Researcher: Which surface of the target does this antibody Fv cover? The target is the CRISPR-associated endoribonuclease Cas2 from a Candidatus Lokiarchaeota archaeon.

Its sequence is: MNKKGVCVIRFIVIYDIPVEFDPIRKKISDILLSYYLIRLNYSVFFGELTYNKAEEVALKLEKVMKNVPGDVRIIPICKSCHSKVITIKSKFGDGYKVIEDILSM

The starting binder is: VH: QVQLLESGGGLVQPGRSLRLSCAASGFTFSDYHMHWVRQPPGKGLEWVSGSSPDGGNTVYADSVKGRFTISRDSAKNSLHLQMNSLRVEDTALYYCAKDVKYFDSERGRDYYAFIWGQGTMVTVSS VL: AIRMTQSPSSLSASVGDRVTITCRASQSVLRYLNWYQQKPGKAPNLLIYAASNLDSGVPSRFSGSGSGTDFTLTISSLQPEDFATYYCQQDATPPPTFGGGTKVEIK

Backbone model:
Amino acid sequence: MNKKGVCVIRFIVIYDIPVEFDPIRKKISDILLSYYLIRLNYSVFFGELTYNKAEEVALKLEKVMKNVPGDVRIIPICKSCHSKVITIKSKFGDGYKVIEDILSM
Amino acid sequence: QVQLLESGGGLVQPGRSLRLSCAASGFTFSDYHMHWVRQPPGKGLEWVSGSSPDGGNTVYADSVKGRFTISRDSAKNSLHLQMNSLRVEDTALYYCAKDVKYFDSERGRDYYAFIWGQGTMVTVSS
Amino acid sequence: AIRMTQSPSSLSASVGDRVTITCRASQSVLRYLNWYQQKPGKAPNLLIYAASNLDSGVPSRFSGSGSGTDFTLTISSLQPEDFATYYCQQDATPPPTFGGGTKVEIK
């Protein structure tokens, strides 16, 4: 184990914001993108952050969510847990690429 | 329409410092990730550094960590690369690059690629 | 960082030939893979984004395929103006990284 490197944690960020608050959804996505998280679908982002950077994201999202219905969840996932994600794929096209994307990263 | 004009390259001795600049126009500078990418003469492309739109998040290639610092000046629409402790292997054409965004509406995904400037040459030799 | 390996490093082909260039990532980059063309003395230009989408103005003889770790750029009928070096680049995980390049020479 390399003790000299910066410790990063894998996160999944999920938000559920009503459609009439679309400008807020844009603000959330802009913040997440500025921390180099990758949008996996409309409301799901994935990436690595140090603990300090995750705290910064949380504080920025808290300000954005003031007086807004809905929620944002910042979910840490360990590397070993990430490798155990179960992917169920349909024979019909590419319907579950989002789930597979999480596993493949 | 997008224009990226690099400057500040030159001939320097190993161990010295150099500061590169990139003048940006044709887009809202503060909305986009910006990058430096280098190409040694006759060799391939190597990404060097990137900056988030507000400058708060920076990323560096392992080969330059601790020696190079990316920064941006939103008032002047300029990107900078401070290069300290220069080595012969840092000799390259240095490109300024801007992200361009492609949205996949079927999946709700963003994809990015680079738009490139013309480059500024840095030569590190005794 | 994700290592990108291109194959071959160079090739020679005749006008009209079908040319295939491969790119392999050290871990999955999903479809976050771009192809650039660089002509001598010029900056790189985008050909393909998201593995298979042609950028505006790129001739239809260029195509891209693949996802995950293995990607292919194909030129269906090589033209004289296709003499260039081609680079893949992943955009899945910072830092973005490039393949080593494939130089295409016209016989």

Modeller: It covers a helix end at target Leu33 to Tyr35, the loop residue Tyr36, a strand from Ile38 leading to Tyr42, and a C-terminal patch around Asp101. Numbering is sequential along each chain. All structures and binding outcomes here are predictions, with no affinity measurements behind them.

Researcher: Imagine a candidate differing from that parent sequence only by heavy-chain Asp110Trp. How does its affinity compare?

Modeller: Predicted affinity is lower. Asp110, in CDR-H3, lies against target Arg39 and forms a salt bridge with it. Tryptophan replaces that charge with bulk, which probably explains the loss, though the candidate has no reliable pose.

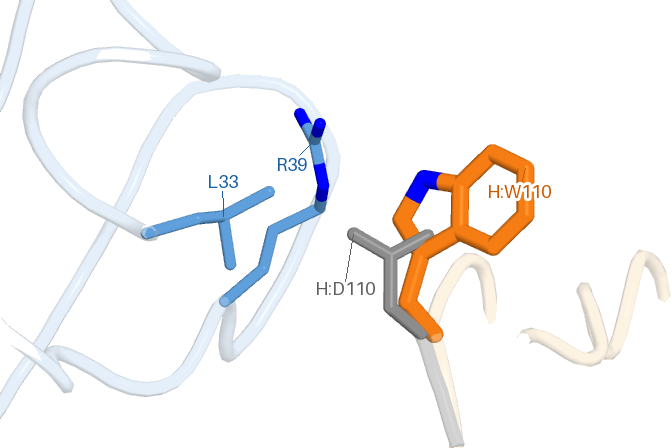
Heavy-chain Asp110Trp overlaid on the parent pose near target Leu33 and Arg39, with the old side chain gray, the new one orange and target residues blue. These views use one predicted model apiece and draw its polar contacts as dashes; the discussion ignores those that don't recur across predictions.

Researcher: Which way does binding move with heavy-chain Ser52Thr?

Modeller: Downward, in the prediction. This CDR-H2 serine sits against target Ser34 and hydrogen-bonds to Tyr36 through its backbone. Threonine's placement is uncertain, but its extra methyl may crowd a close fit.

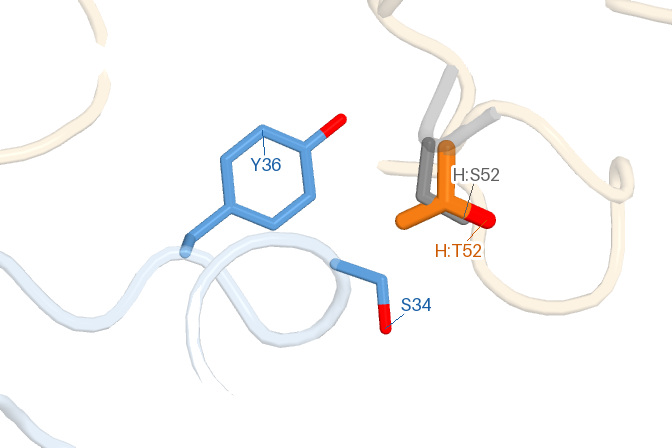
Heavy-chain Ser52Thr overlaid on the parent pose, with target Ser34 and Tyr36.

Researcher: Should heavy-chain Asn57His bind worse than the parent sequence?

Modeller: Yes, it is expected to. Asn57, also in CDR-H2, hydrogen-bonds to target Lys53 and the Ser34 backbone while resting on Tyr35 and Tyr36. No dependable pose emerges for histidine, whose ring may not reproduce the small amide's geometry.

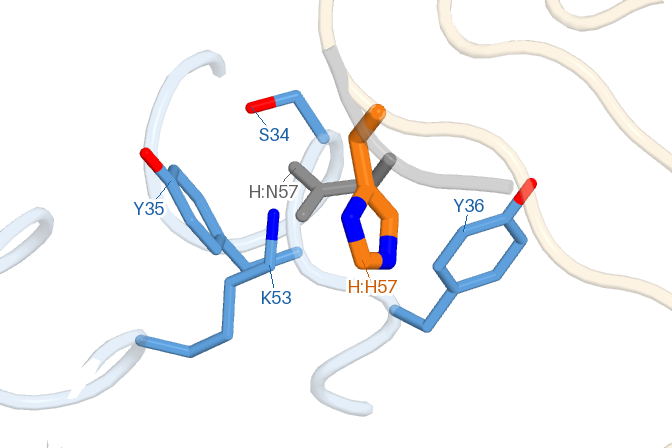
Heavy-chain Asn57His overlaid on the parent pose, with target Ser34, Tyr35, Tyr36 and Lys53.

Researcher: True or false: heavy-chain Arg109Tyr with light-chain Pro94Lys binds less tightly.

Modeller: True, as modelled. Arg109, in CDR-H3, lies along target Leu40, hydrogen-bonds to its backbone and makes a salt bridge with Asp101. Pro94, in CDR-L3, rests on target Tyr36. The new contacts are unresolved, and either swap could be responsible.

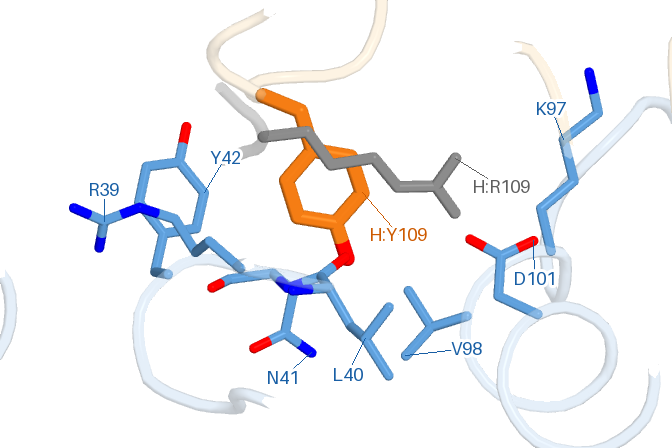
Heavy-chain Arg109Tyr overlaid on the parent pose, near target Leu40 and Asp101.

Researcher: Suppose heavy-chain Arg109Tyr is the only difference. How does that compare?

Modeller: Computed affinity is again below the parent's, so this swap suffices to do harm. The pose is uncertain, but a neutral tyrosine cannot keep the salt bridge to target Asp101.

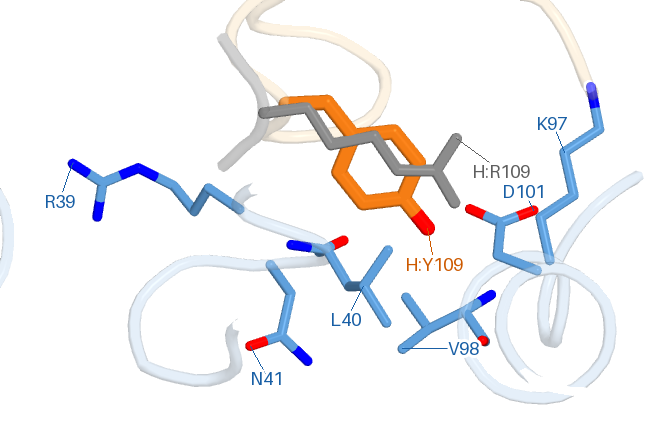
Heavy-chain Arg109Tyr overlaid on the parent pose, near target Arg39, Leu40 and Asp101.

Researcher: Where does binding go with heavy-chain Gly56Trp and Asn57Asp?

Modeller: It is predicted to fall, with no clear pose. Gly56 only grazes target Lys53, and tryptophan may not fit that CDR-H2 turn. Aspartate lacks the donor that Asn57 offers the target's Ser34 backbone. The two effects cannot be separated.

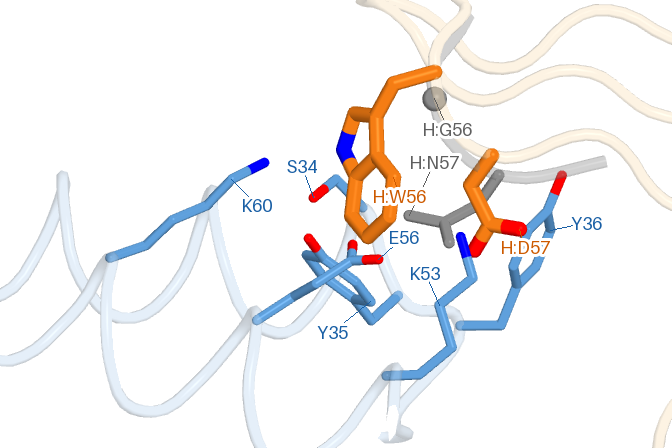
Heavy-chain Gly56Trp and Asn57Asp overlaid on the parent pose, near target Ser34, Tyr36 and Lys53.

Researcher: Would heavy-chain Ser105Thr bind worse?

Modeller: No, predicted binding is about the same. Both residues hydrogen-bond to target Tyr42 through the CDR-H3 backbone, which may be why the extra methyl is tolerated. Light-chain Tyr32 loses its packing on target Ile38, without evident cost. The parent sequence stays.

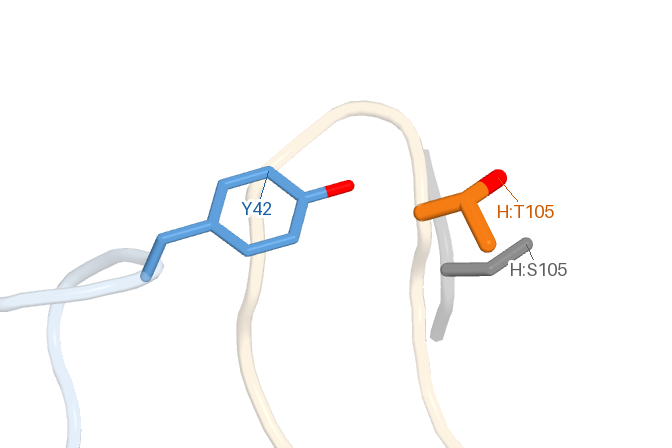
Heavy-chain Ser105Thr beside target Tyr42.

Researcher: True or false: light-chain Tyr32Phe binds less tightly.

Modeller: False; it is predicted to bind much more tightly. In CDR-L1, Tyr32 touches target Ile38 and hydrogen-bonds to the Arg39 backbone. Phenylalanine gives up that bond but packs against both Ile38 and Leu40. A buried hydroxyl must repay the cost of leaving water, and this hydrophobic patch seems to prefer a plain ring. This candidate becomes the parent sequence.

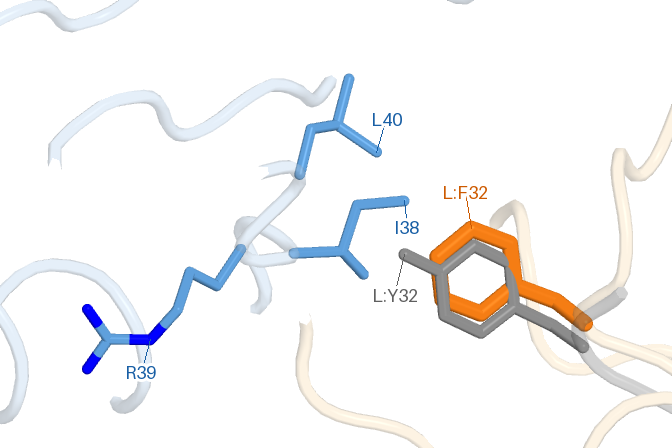
Light-chain Tyr32Phe with target Ile38, Arg39 and Leu40.

Researcher: Picture that parent with heavy-chain Arg109Leu. What happens to affinity?

Modeller: The computed affinity is far lower, and the pose is unreliable. Leucine could in principle pack on target Leu40, but its side chain supplies neither the hydrogen bond nor the charge for Asp101. Hydrophobic contact alone appears insufficient here.

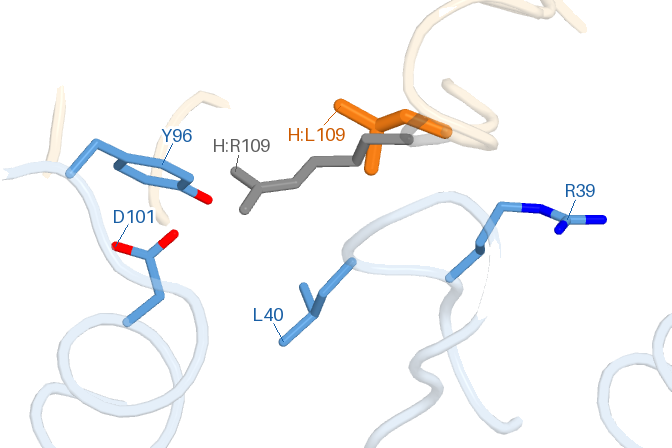
Heavy-chain Arg109Leu overlaid on the parent pose, near target Leu40 and Asp101.

Researcher: Which direction does light-chain Leu30Phe take it?

Modeller: Steeply downward, by prediction. Leu30, in CDR-L1, nestles against target Asp101 and Met105. Phenylalanine cannot be placed with confidence; perhaps a larger, rigid ring fits that spot poorly.

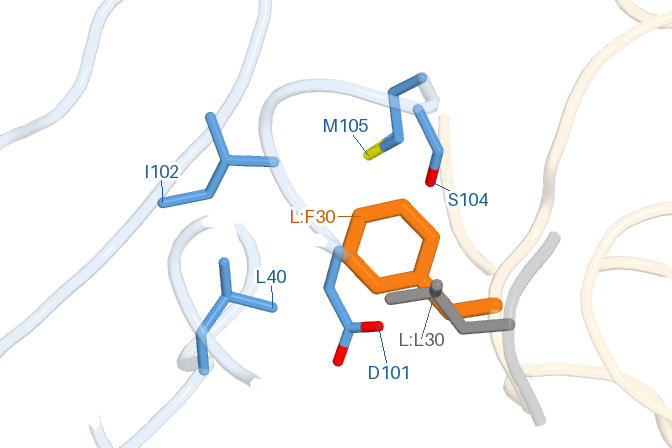
Light-chain Leu30Phe near target Leu40, Asp101 and Met105.

Researcher: Should heavy-chain Ser105Glu with Arg109Gln bind worse?

Modeller: Yes, far worse in the model, with no settled pose. Ser105 makes its backbone bond to target Tyr42, and glutamate adds length and charge there. Glutamine can hydrogen-bond but cannot replace Arg109's salt bridge to target Asp101. That fits the other swaps at 109, though glutamate may contribute.

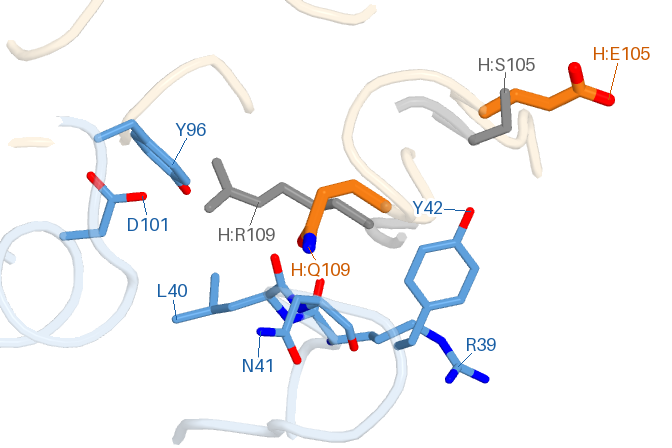
Heavy-chain Ser105Glu and Arg109Gln overlaid on the parent pose, near target Leu40, Tyr42 and Asp101.

Researcher: True or false: heavy-chain Gly50His weakens binding.

Modeller: True, and the predicted loss is large. Gly50, at the start of CDR-H2, makes a backbone hydrogen bond to target Tyr36. Histidine's contacts are undetermined, but it may occupy room that the target's ring needs.

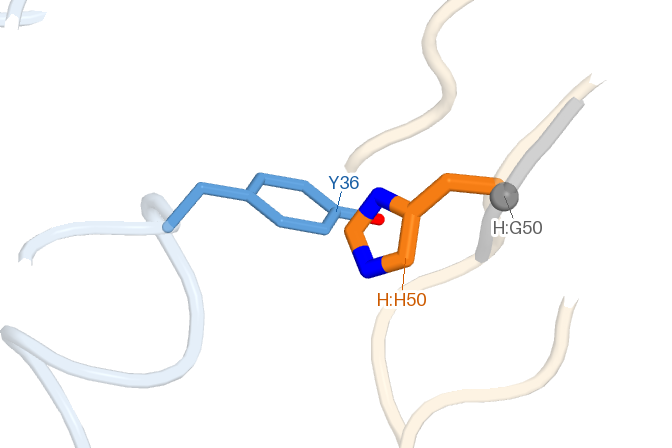
Heavy-chain Gly50His overlaid on the parent pose, with target Tyr36.

Researcher: How would a version with heavy-chain Arg109Tyr and light-chain Phe32Ala compare?

Modeller: Its expected affinity is much lower, and the pose shifts. Tyr109 packs on target Leu40 and Gly95 to Lys97, but the Asp101 salt bridge and Leu40 hydrogen bond are gone. Ala32 makes no steady contact where phenylalanine covered Ile38 and Leu40. Heavy-chain backbone bonds to target Tyr36 and Tyr42 also disappear. New contacts, including a salt bridge from heavy-chain Asp54 to target Lys60, apparently do not compensate. Both swaps plausibly contribute.

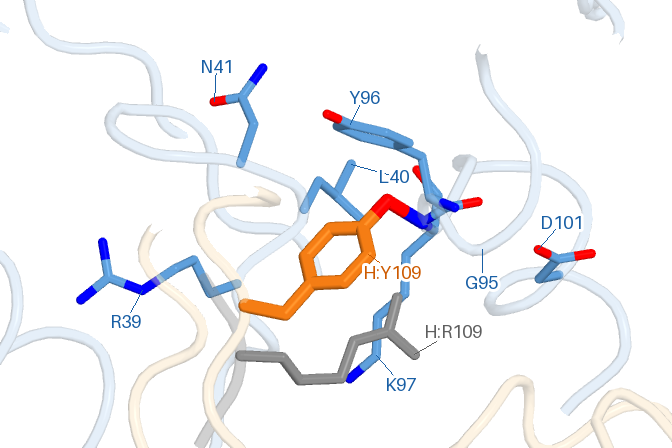
Heavy-chain Arg109Tyr near target Leu40, Gly95, Tyr96, Lys97 and Asp101.

Researcher: Which way does binding go with heavy-chain Asn57Phe and Gly108Leu?

Modeller: It drops sharply in the prediction, leaving no trustworthy pose. Phenylalanine cannot make Asn57's side-chain hydrogen bonds to target Ser34 and Lys53. Gly108 bonds backbone to backbone with target Tyr42, and leucine might distort that part of CDR-H3. Their shares are unknown.

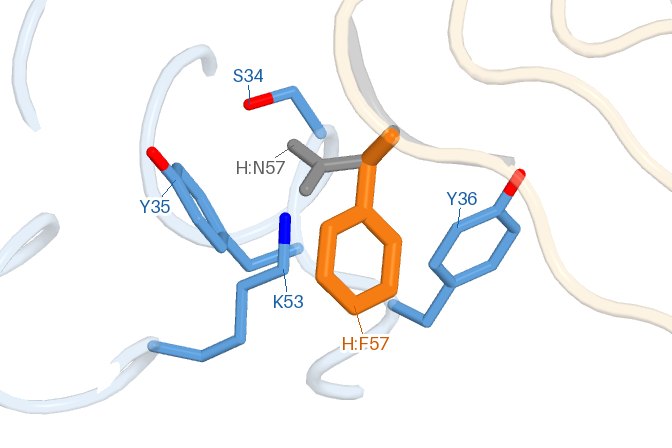
Heavy-chain Asn57Phe overlaid on the parent pose, with target Ser34, Tyr35, Tyr36 and Lys53.

Researcher: Would heavy-chain Arg107Tyr with Arg109Tyr bind worse?

Modeller: Yes, it is computed to bind far worse. In this parent, Arg107 only brushes target Leu40, Asn41 and Tyr42, while Arg109 holds the Asp101 salt bridge. Neither tyrosine is reliably placed. Arg109Tyr is unfavorable by itself, so this says little about position 107.

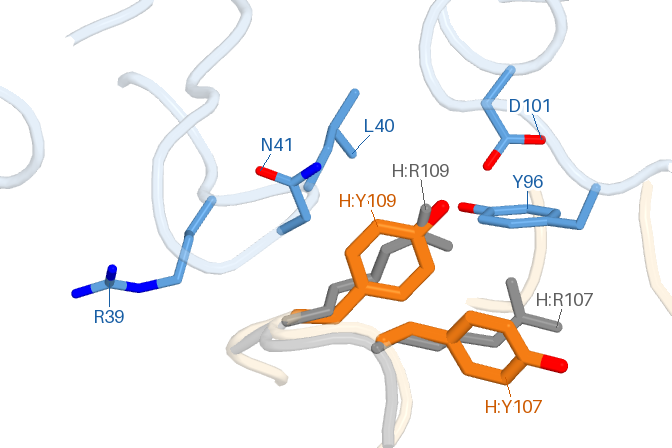
Heavy-chain Arg107Tyr and Arg109Tyr overlaid on the parent pose, near target Leu40, Asn41 and Asp101.

Researcher: True or false: heavy-chain Arg107Gln with Tyr112Phe binds less tightly.

Modeller: False; the prediction is tighter binding, so both CDR-H3 swaps carry forward. Gln107 brushes the same target residues as arginine did, plus Lys97. Phe112 packs on target Leu33, as tyrosine did. These contacts hardly explain the gain. Removing a positive charge near Lys97 or a hydroxyl near Leu33 might help, but neither swap is isolated.

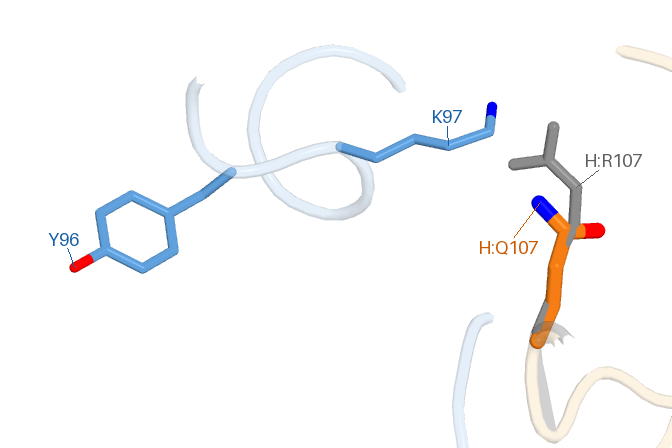
Heavy-chain Arg107Gln near target Tyr96 and Lys97.

Researcher: Which design is best overall?

Modeller: The one combining light-chain Tyr32Phe with heavy-chain Arg107Gln and Tyr112Phe. It is predicted to bind far better than the start, with moderate confidence in its interface.

Its sequence is: VH: QVQLLESGGGLVQPGRSLRLSCAASGFTFSDYHMHWVRQPPGKGLEWVSGSSPDGGNTVYADSVKGRFTISRDSAKNSLHLQMNSLRVEDTALYYCAKDVKYFDSEQGRDYFAFIWGQGTMVTVSS VL: AIRMTQSPSSLSASVGDRVTITCRASQSVLRFLNWYQQKPGKAPNLLIYAASNLDSGVPSRFSGSGSGTDFTLTISSLQPEDFATYYCQQDATPPPTFGGGTKVEIK

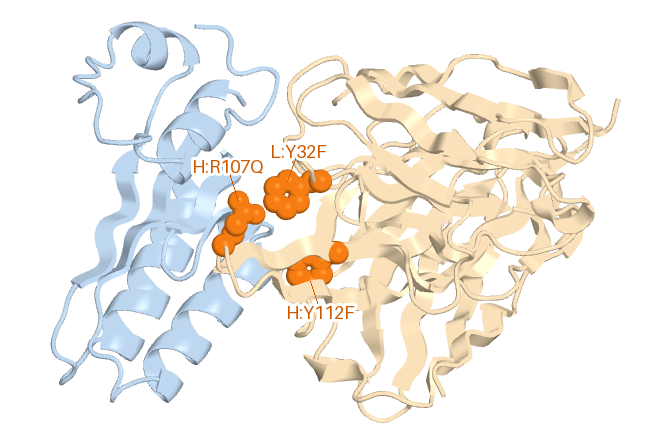
The final complex, with the target pale blue, the binder pale orange and side chains that differ from the start as orange spheres.

Researcher: What does this target want from a binder?

Modeller: The predictions favor paired charges: heavy-chain Asp110 against target Arg39, and heavy-chain Arg109 reaching across Leu40 to Asp101. They favor a plain aromatic ring at light-chain 32, over target Ile38 and Leu40, and leucine at light-chain 30, against Met105. Around target Ser34 and Tyr36, they favor compact heavy-chain residues: Gly50, Ser52 and the hydrogen-bonding Asn57. Heavy-chain 105 accepts serine or threonine beside target Tyr42, while Gln107 and Phe112 are supported only as a pair. They disfavor giving up either salt bridge, or adding bulk where CDR-H2 and light-chain Leu30 meet the target.